A helical minibinder against a bacterial chemotaxis protein

The binder covers a largely hydrophobic surface on a chemotaxis signal transduction protein from Alphaproteobacteria. Several strands form the floor of the site, with a loop rich in proline and alanine on one side and a helix near the C-terminus on another.

Target sequence: MIADNANDPIEALTFDLHGETFALEAGLVREVLDLLPETAVPGAPPFVGAVINFRGRVIPLVDLRVAFELDAPPPTIDSRIVVIEHPLDGEPTLIGLRADKVHEVTAIDRAVTEDAPRVGLKWRADFIRFLARRNGDVIVIPDLEQIFAARGQTAVVTPLHPSQS

Starting binder, 90 residues: MEIVEIIAKVFEEVKKIEVEELLKKAENDGDPEEAVEYLKKALRKIVKKLLKEDGQDEDSVESIQSIIRFIIFMIRFYIFGKIRERERRQ

The two are predicted to dock like this:
Amino acid sequence: MIADNANDPIEALTFDLHGETFALEAGLVREVLDLLPETAVPGAPPFVGAVINFRGRVIPLVDLRVAFELDAPPPTIDSRIVVIEHPLDGEPTLIGLRADKVHEVTAIDRAVTEDAPRVGLKWRADFIRFLARRNGDVIVIPDLEQIFAARGQTAVVTPLHPSQS
Amino acid sequence: MEIVEIIAKVFEEVKKIEVEELLKKAENDGDPEEAVEYLKKALRKIVKKLLKEDGQDEDSVESIQSIIRFIIFMIRFYIFGKIRERERRQ
């Protein structure tokens, strides 16, 4: 069970993405950066289509909006890069995440969390760990493990051109 | 000289490997993860050769590991993206 005590708040970095508030556990976050020059990787999948130079290291720059099939408008002066550490194939890896604006680390009350609904949510429910409410606002906690696994991105969907048998 | 350029060159070599041929190998065991593992082994050799030809020394182990992890990350999305495209068409 991932359950800590139901009264233990989650310290989380909140940020905006596509007009919604997201949060990541603060322990995952290594640094918040101003915009850096991005280098596109020719022919790379859109989700992992660029890299940045972080203190002499080349790290991937990913955009969660792509995983959620949302449009990705150009960055603004508020845009930031959130550097996280996440295991890829069992190896700790630094990954930069695009954010439209980064807020502060704050406590999220676990007692007011709810599961993502399967229907009526504009975000992919299988990429959401849970939703939290704070001051009447909804905060989305993404499931980075599902998002970065790549395999669980196709739910049961009726395609426009259905497969034969 | 730039590690980014090395990553781009390696990924261009990956795209030359036909995904359908890799999926045929995986289909013998029924798991696309085996296609990923096959490609990871080939790419470790390619990356090692490219770094050695670029004059990188053995003290660049962290850079090599970083490049390998990034390429593996890209390969997963590339392979599973192709599988989803194939399923949508058929």

At the outset, the binder's fourth helix lays F70, F73, M74, F77 and F80 along a path running from the target's V51 and P60, past V48 and F148, to A150 and R151. From its first helix, I3 and V4 reach the target's strands, and F11 meets the target loop at G43, A44 and P45.

All structures here are computed, and whether binding rises or falls is a prediction that no measurement has checked. Each mutant is made from, and compared with, the parent sequence, meaning the best design up to that point. Substituted residues always belong to the binder, and the partners they touch belong to the target.

1. E62K underperforms in silico. E62, in the fourth helix, has no lasting contact with the target, yet with lysine there the binder cannot be placed reliably. The reversed charge might be unwelcome near the target's R57, but no lost contact explains the result.

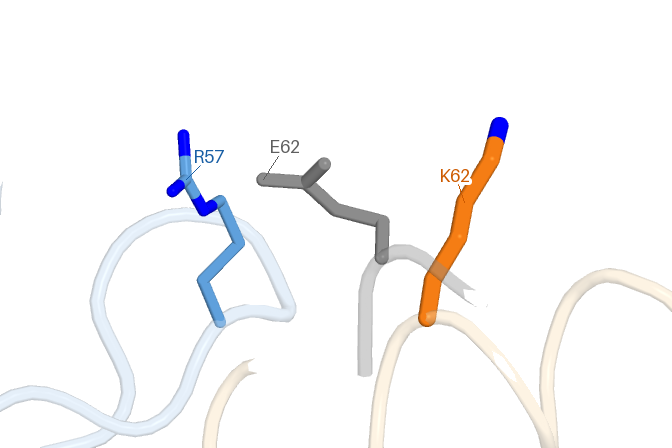
E62K near the target's R57, with the old side chain in gray, the new one in orange and target residues in blue. Each close-up shows one of several predicted models, with close polar atoms joined by dashes; a bond that most other predictions lack is treated as absent in the text.

2. Y78V is predicted to bind more weakly. The tyrosine, also in the fourth helix, only grazes the target's P45, and the mutant has no dependable binding mode. So light a contact says little about the cause, though valine is both smaller and a poor helix former.

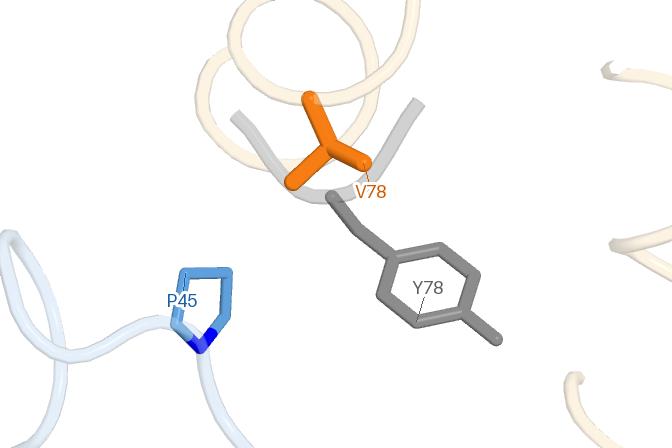
Y78V beside the target's P45, with the mutant superimposed on the parent's pose.

3. F11H underperforms by a wide margin in silico. F11 lies against the target's G43, A44 and P45, and with histidine the placement of the binder becomes uncertain. This stretch offers backbone and small nonpolar groups, which presumably suit a phenyl ring much better than a polar imidazole.

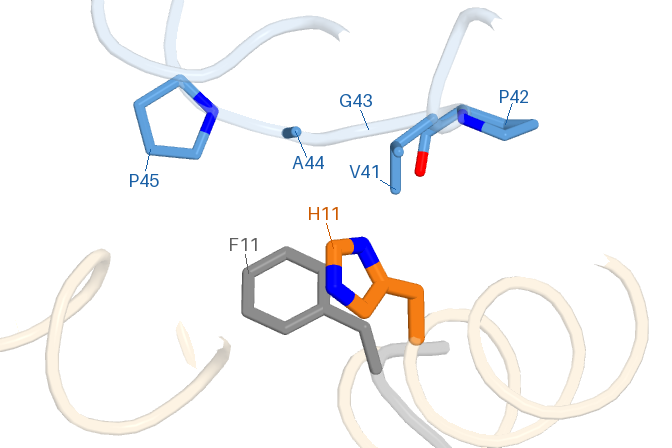
F11H and the target loop from V41 to P45.

4. F11V is predicted to be harmful. Valine keeps the position nonpolar, but again no reliable complex emerges to replace the contacts with G43 to P45. Together with the histidine result, this suggests that the target loop needs a side chain that is both broad and hydrophobic. The starting sequence remains the parent.

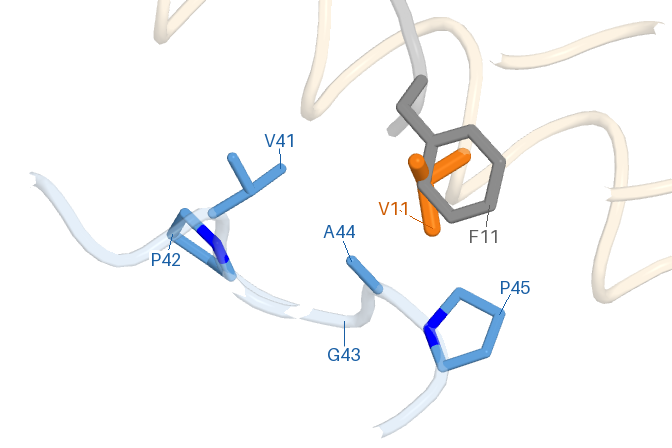
F11V against target residues V41 through P45.

5. V4T/I7V outperforms the parent sequence in silico. In the first helix, T4 keeps valine's contacts with the target's T39 and V51, adds I52 and N53, and hydrogen bonds to T39. V7 rests on V51 and V58, whereas I7 only brushed V58. The binder's A8 and F11 now reach V41, while F11 leaves P45, F70 leaves V41, and R76 loses its hydrogen bond to the A149 backbone. A hydroxyl next to a shorter side chain may let the helix settle closer, but neither substitution can be credited alone. Both are carried forward.

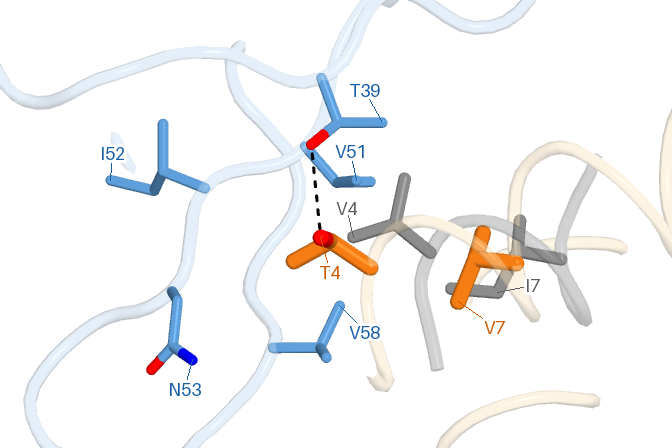
V4T/I7V with the target's T39, V51, I52, N53 and V58.

6. F70I is predicted to bind more tightly. In the middle of the interface, the phenylalanine spreads over the target's V58, I59, P60 and T93. Isoleucine touches just V58 and P60, and the binder's M74 gains a contact with V51. The likely reading is that a compact side chain fits this part of the sheet better despite covering less of it. I70 joins the parent sequence.

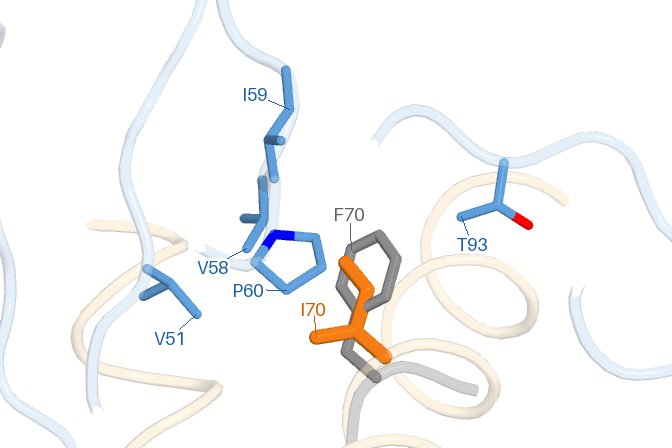
F70I among the target's V51, V58, I59, P60 and T93.

7. R76A is predicted to be harmless. In the current parent, R76 of the fourth helix forms a salt bridge with the target's D89, whereas alanine merely skims A150. The ion pair seems to add little, as is common where water competes for the charges. With no gain, the parent is unchanged.

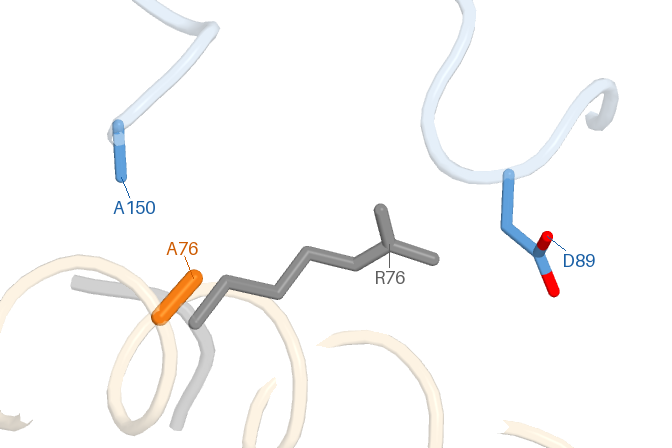
R76A with the target's D89 and A150.

8. M74I/F77H performs about as well as the parent in silico. At 74, isoleucine retains the target's V48 but gives up V41 and V51. H77 keeps F47, F148 and A150, loses P45 and Q153, and hydrogen bonds to the F148 backbone. The binder's E2 also gains a hydrogen bond to N53. New polar contacts may offset the lost packing, though the effects cannot be separated. Neither substitution is kept.

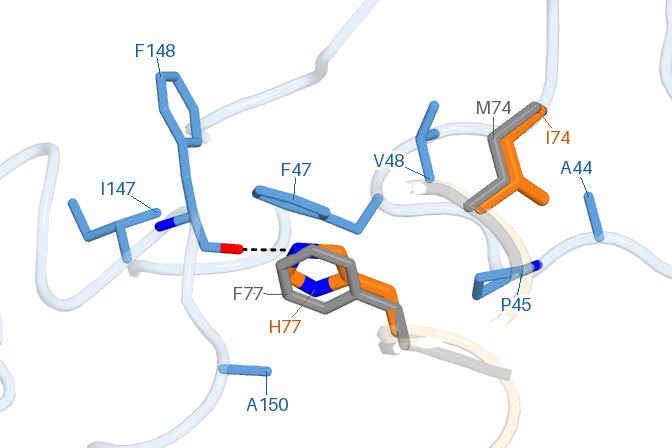
M74I/F77H near the target's P45, F47, V48, F148 and A150.

9. F80Y/R84E leaves predicted binding essentially unchanged. Late in the fourth helix, Y80 holds the target's A150 and R151 as phenylalanine did, but drops T154. E84 hydrogen bonds to T154 where arginine simply leaned on it, and the bond from the binder's E2 to N53 appears again. This end of the site seems tolerant of polar groups, and the parent stays as it is.

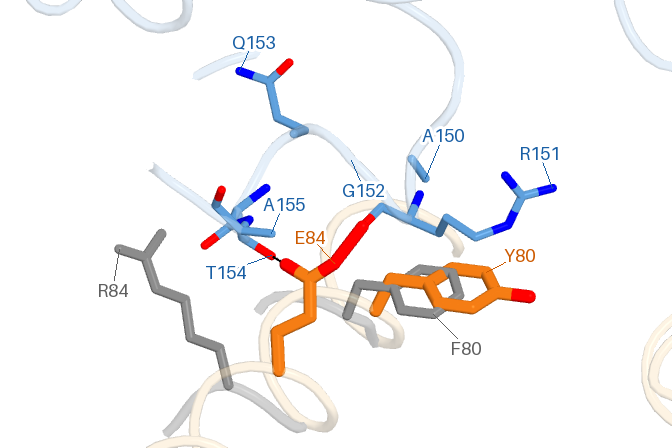
F80Y/R84E alongside the target's A150 to A155.

10. S66L is predicted to be helpful. In this parent the serine, a turn before I70, has no persistent partner, whereas leucine reaches the target's V58. The binder's R69 picks up T93 and E2 bonds to N53, while M74 loses V51. Leucine plausibly extends the hydrophobic cover over V58, and it also favors a helix more than serine does. L66 is carried forward.

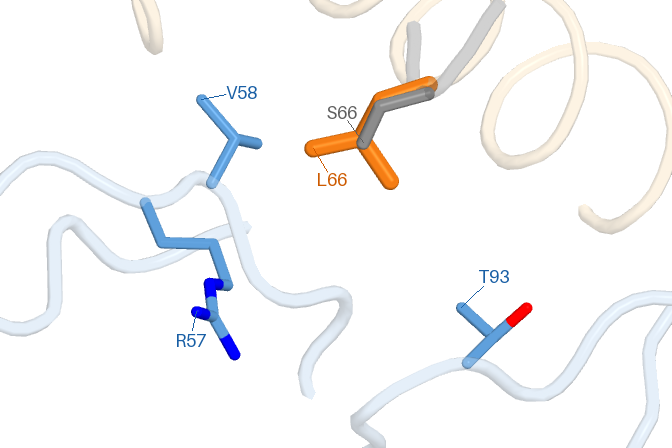
S66L with the target's R57, V58 and T93.

11. E87F is neutral in silico. Neither glutamate nor phenylalanine, at the far end of the fourth helix, engages the target consistently. A large hydrophobic group apparently earns nothing without a surface to bury against, and it is not retained.

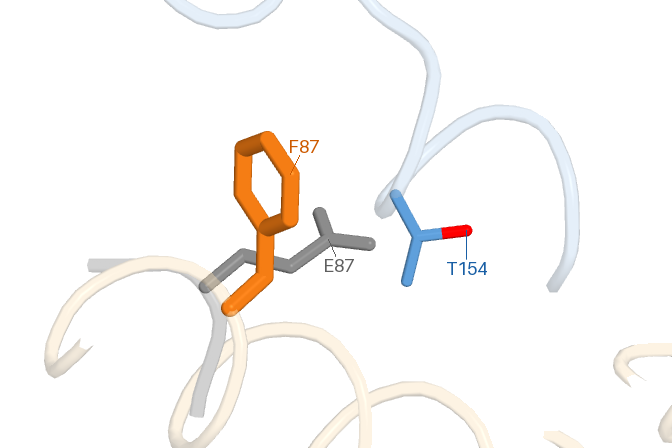
E87F and the target's T154.

12. K52R is predicted to bind about as tightly as the parent. This third-helix position lies away from the target with either side chain, and the charge is conserved. The hydrogen bond from the binder's E2 to N53 disappears without evident cost. The parent keeps its lysine.

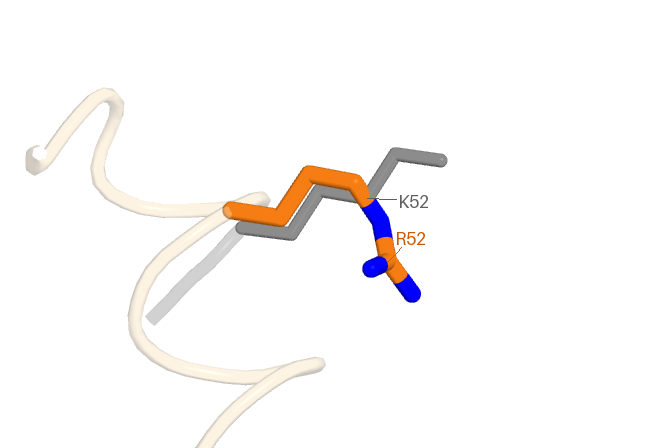
K52R, with no target residue near enough to be shown.

13. Y78H is predicted to be harmless. By now Y78 sits against the target's P45, while histidine makes only glancing contact with G43 and P45, and the E2 bond to N53 is again lost. Since valine fared worse here, a flat ring may be what matters, although that test used an earlier parent. Tyrosine stays.

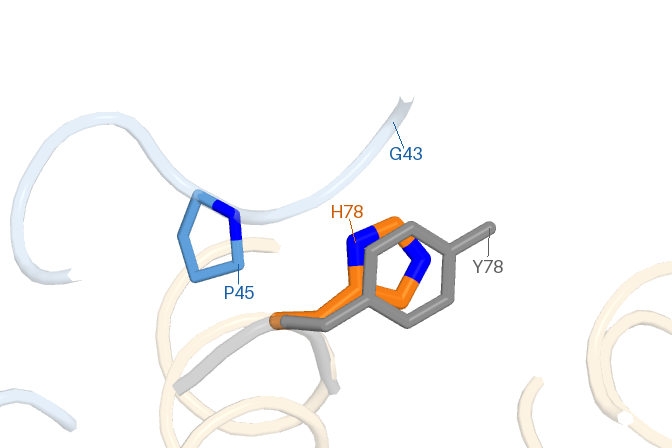
Y78H next to the target's G43 and P45.

14. R76H neither outperforms nor underperforms in silico. Histidine trades the salt bridge with the target's D89 for contact with A150. As with alanine, the position appears indifferent to losing its arginine, and the substitution is not taken up.

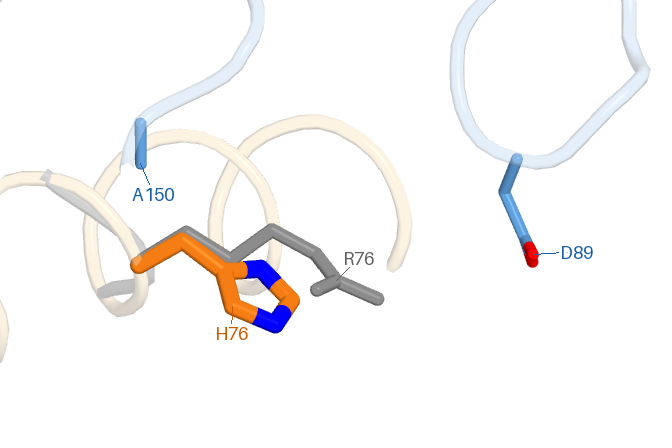
R76H shown with the target's D89 and A150.

15. K15D is predicted to bind more tightly. K15, in the loop after the first helix, only brushes the target's P42 and G43, and aspartate has no regular partner at all. The salt bridge from the binder's R76 to D89 is lost as well. The contacts do not account for the gain, which might come from the binder's loop conformation or overall charge. D15 enters the parent sequence.

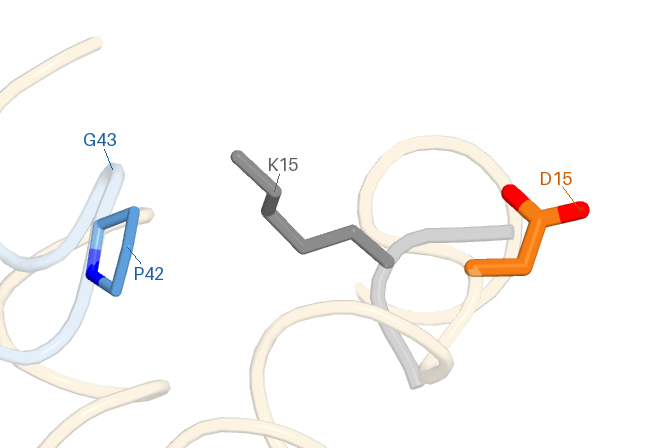
K15D near the target's P42 and G43.

16. I70L is predicted to be strongly harmful. I70 nestles against the target's V58 and P60, and with leucine no trustworthy binding mode is found. The two are isomers, so shape is the likely issue. Isoleucine branches close to the backbone, while leucine forks farther out and may fit neither as it does nor as the flat phenylalanine ring did. I70 is retained.

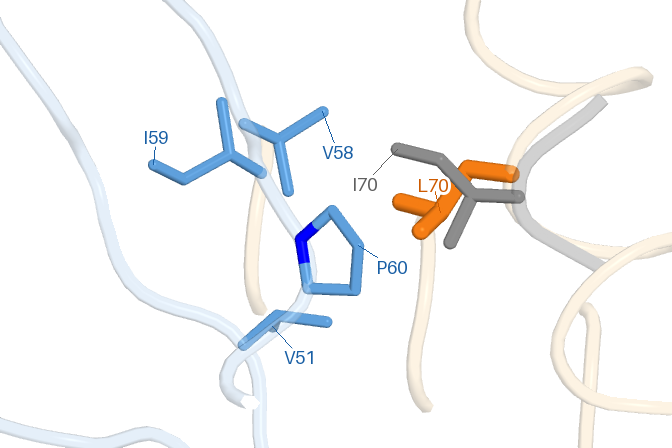
I70L over the target's V51, V58, I59 and P60.

17. E21R/F80L matches the parent in silico. Position 21, in the second helix, stays clear of the target with either charge. L80 keeps the target's A150 but lets go of R151 and T154, while the binder's R76 regains D89. An aromatic ring at 80 looks dispensable, at least in this combination. The pair is not carried forward.

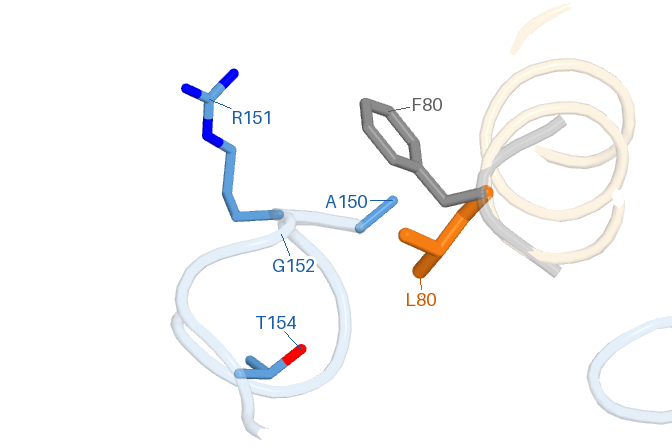
F80L with the target's A150, R151, G152 and T154.

18. R84P makes little difference to predicted binding. In this parent R84 forms a salt bridge with the target's E69, whereas proline only lightly meets F127 and R151. The binder shifts on the target, bringing its I83 against F127. Proline disrupts helices, but may be tolerated this near the end of the chain, and the new contact may offset the lost one. The parent stands.

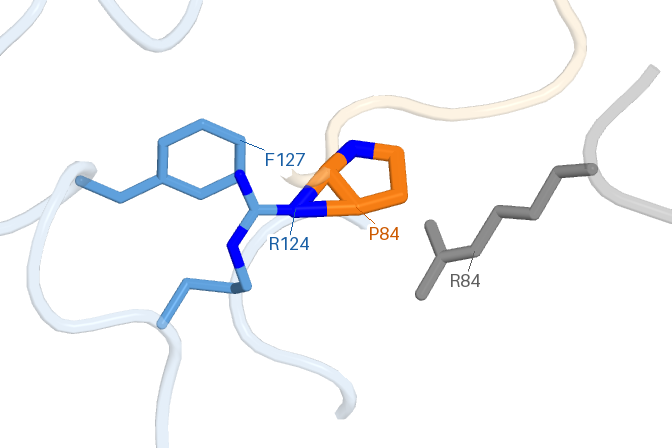
R84P near the target's R124 and F127, with the parent binder superimposed on the mutant's pose.

The best design overall is mutant 15, carrying V4T/I7V/K15D/S66L/F70I. It far outperforms the starting binder in silico, and its interface is modelled with confidence.

Final binder: MEITEIVAKVFEEVDKIEVEELLKKAENDGDPEEAVEYLKKALRKIVKKLLKEDGQDEDSVESIQLIIRIIIFMIRFYIFGKIRERERRQ

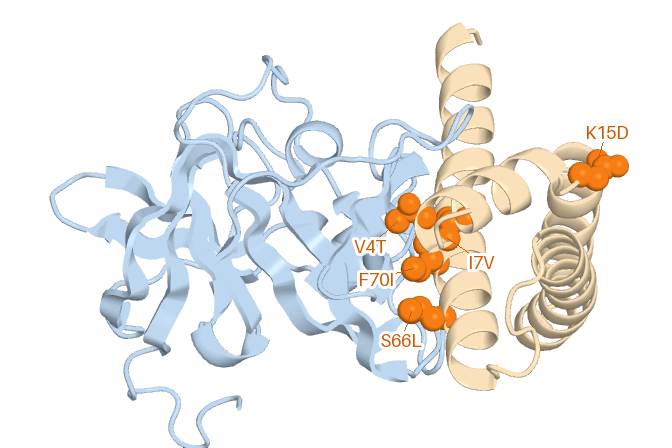
The final complex, with the target in pale blue, the binder in pale orange and side chains that differ from the start as orange spheres.

For this target, the predictions favor a continuous, well-fitted hydrophobic face. Over the target's V58 and P60, they favor leucine at binder position 66 and isoleucine at 70. The binder's F73, M74 and F77 continue that face across V48, F47 and F148, though F73 is never varied and the other two tolerate a joint change. On the first helix, the favored arrangement is a broad nonpolar ring at 11 against the target's V41, G43 and A44, with the small pair T4 and V7 over T39, V51 and V58. A ring at 78 and aspartate at 15 are also preferred, for less clear reasons.

The predictions argue against leucine at binder position 70, histidine or valine at 11, valine at 78 and lysine at 62. Positions 76, 80 and 84 are forgiving, and the changes at 21, 52 and 87, outside the contact surface, bring no predicted benefit. Salt bridges at the rim come and go with little apparent consequence, so the shape of the side chains over the target's strands and the adjoining loop deserves attention first.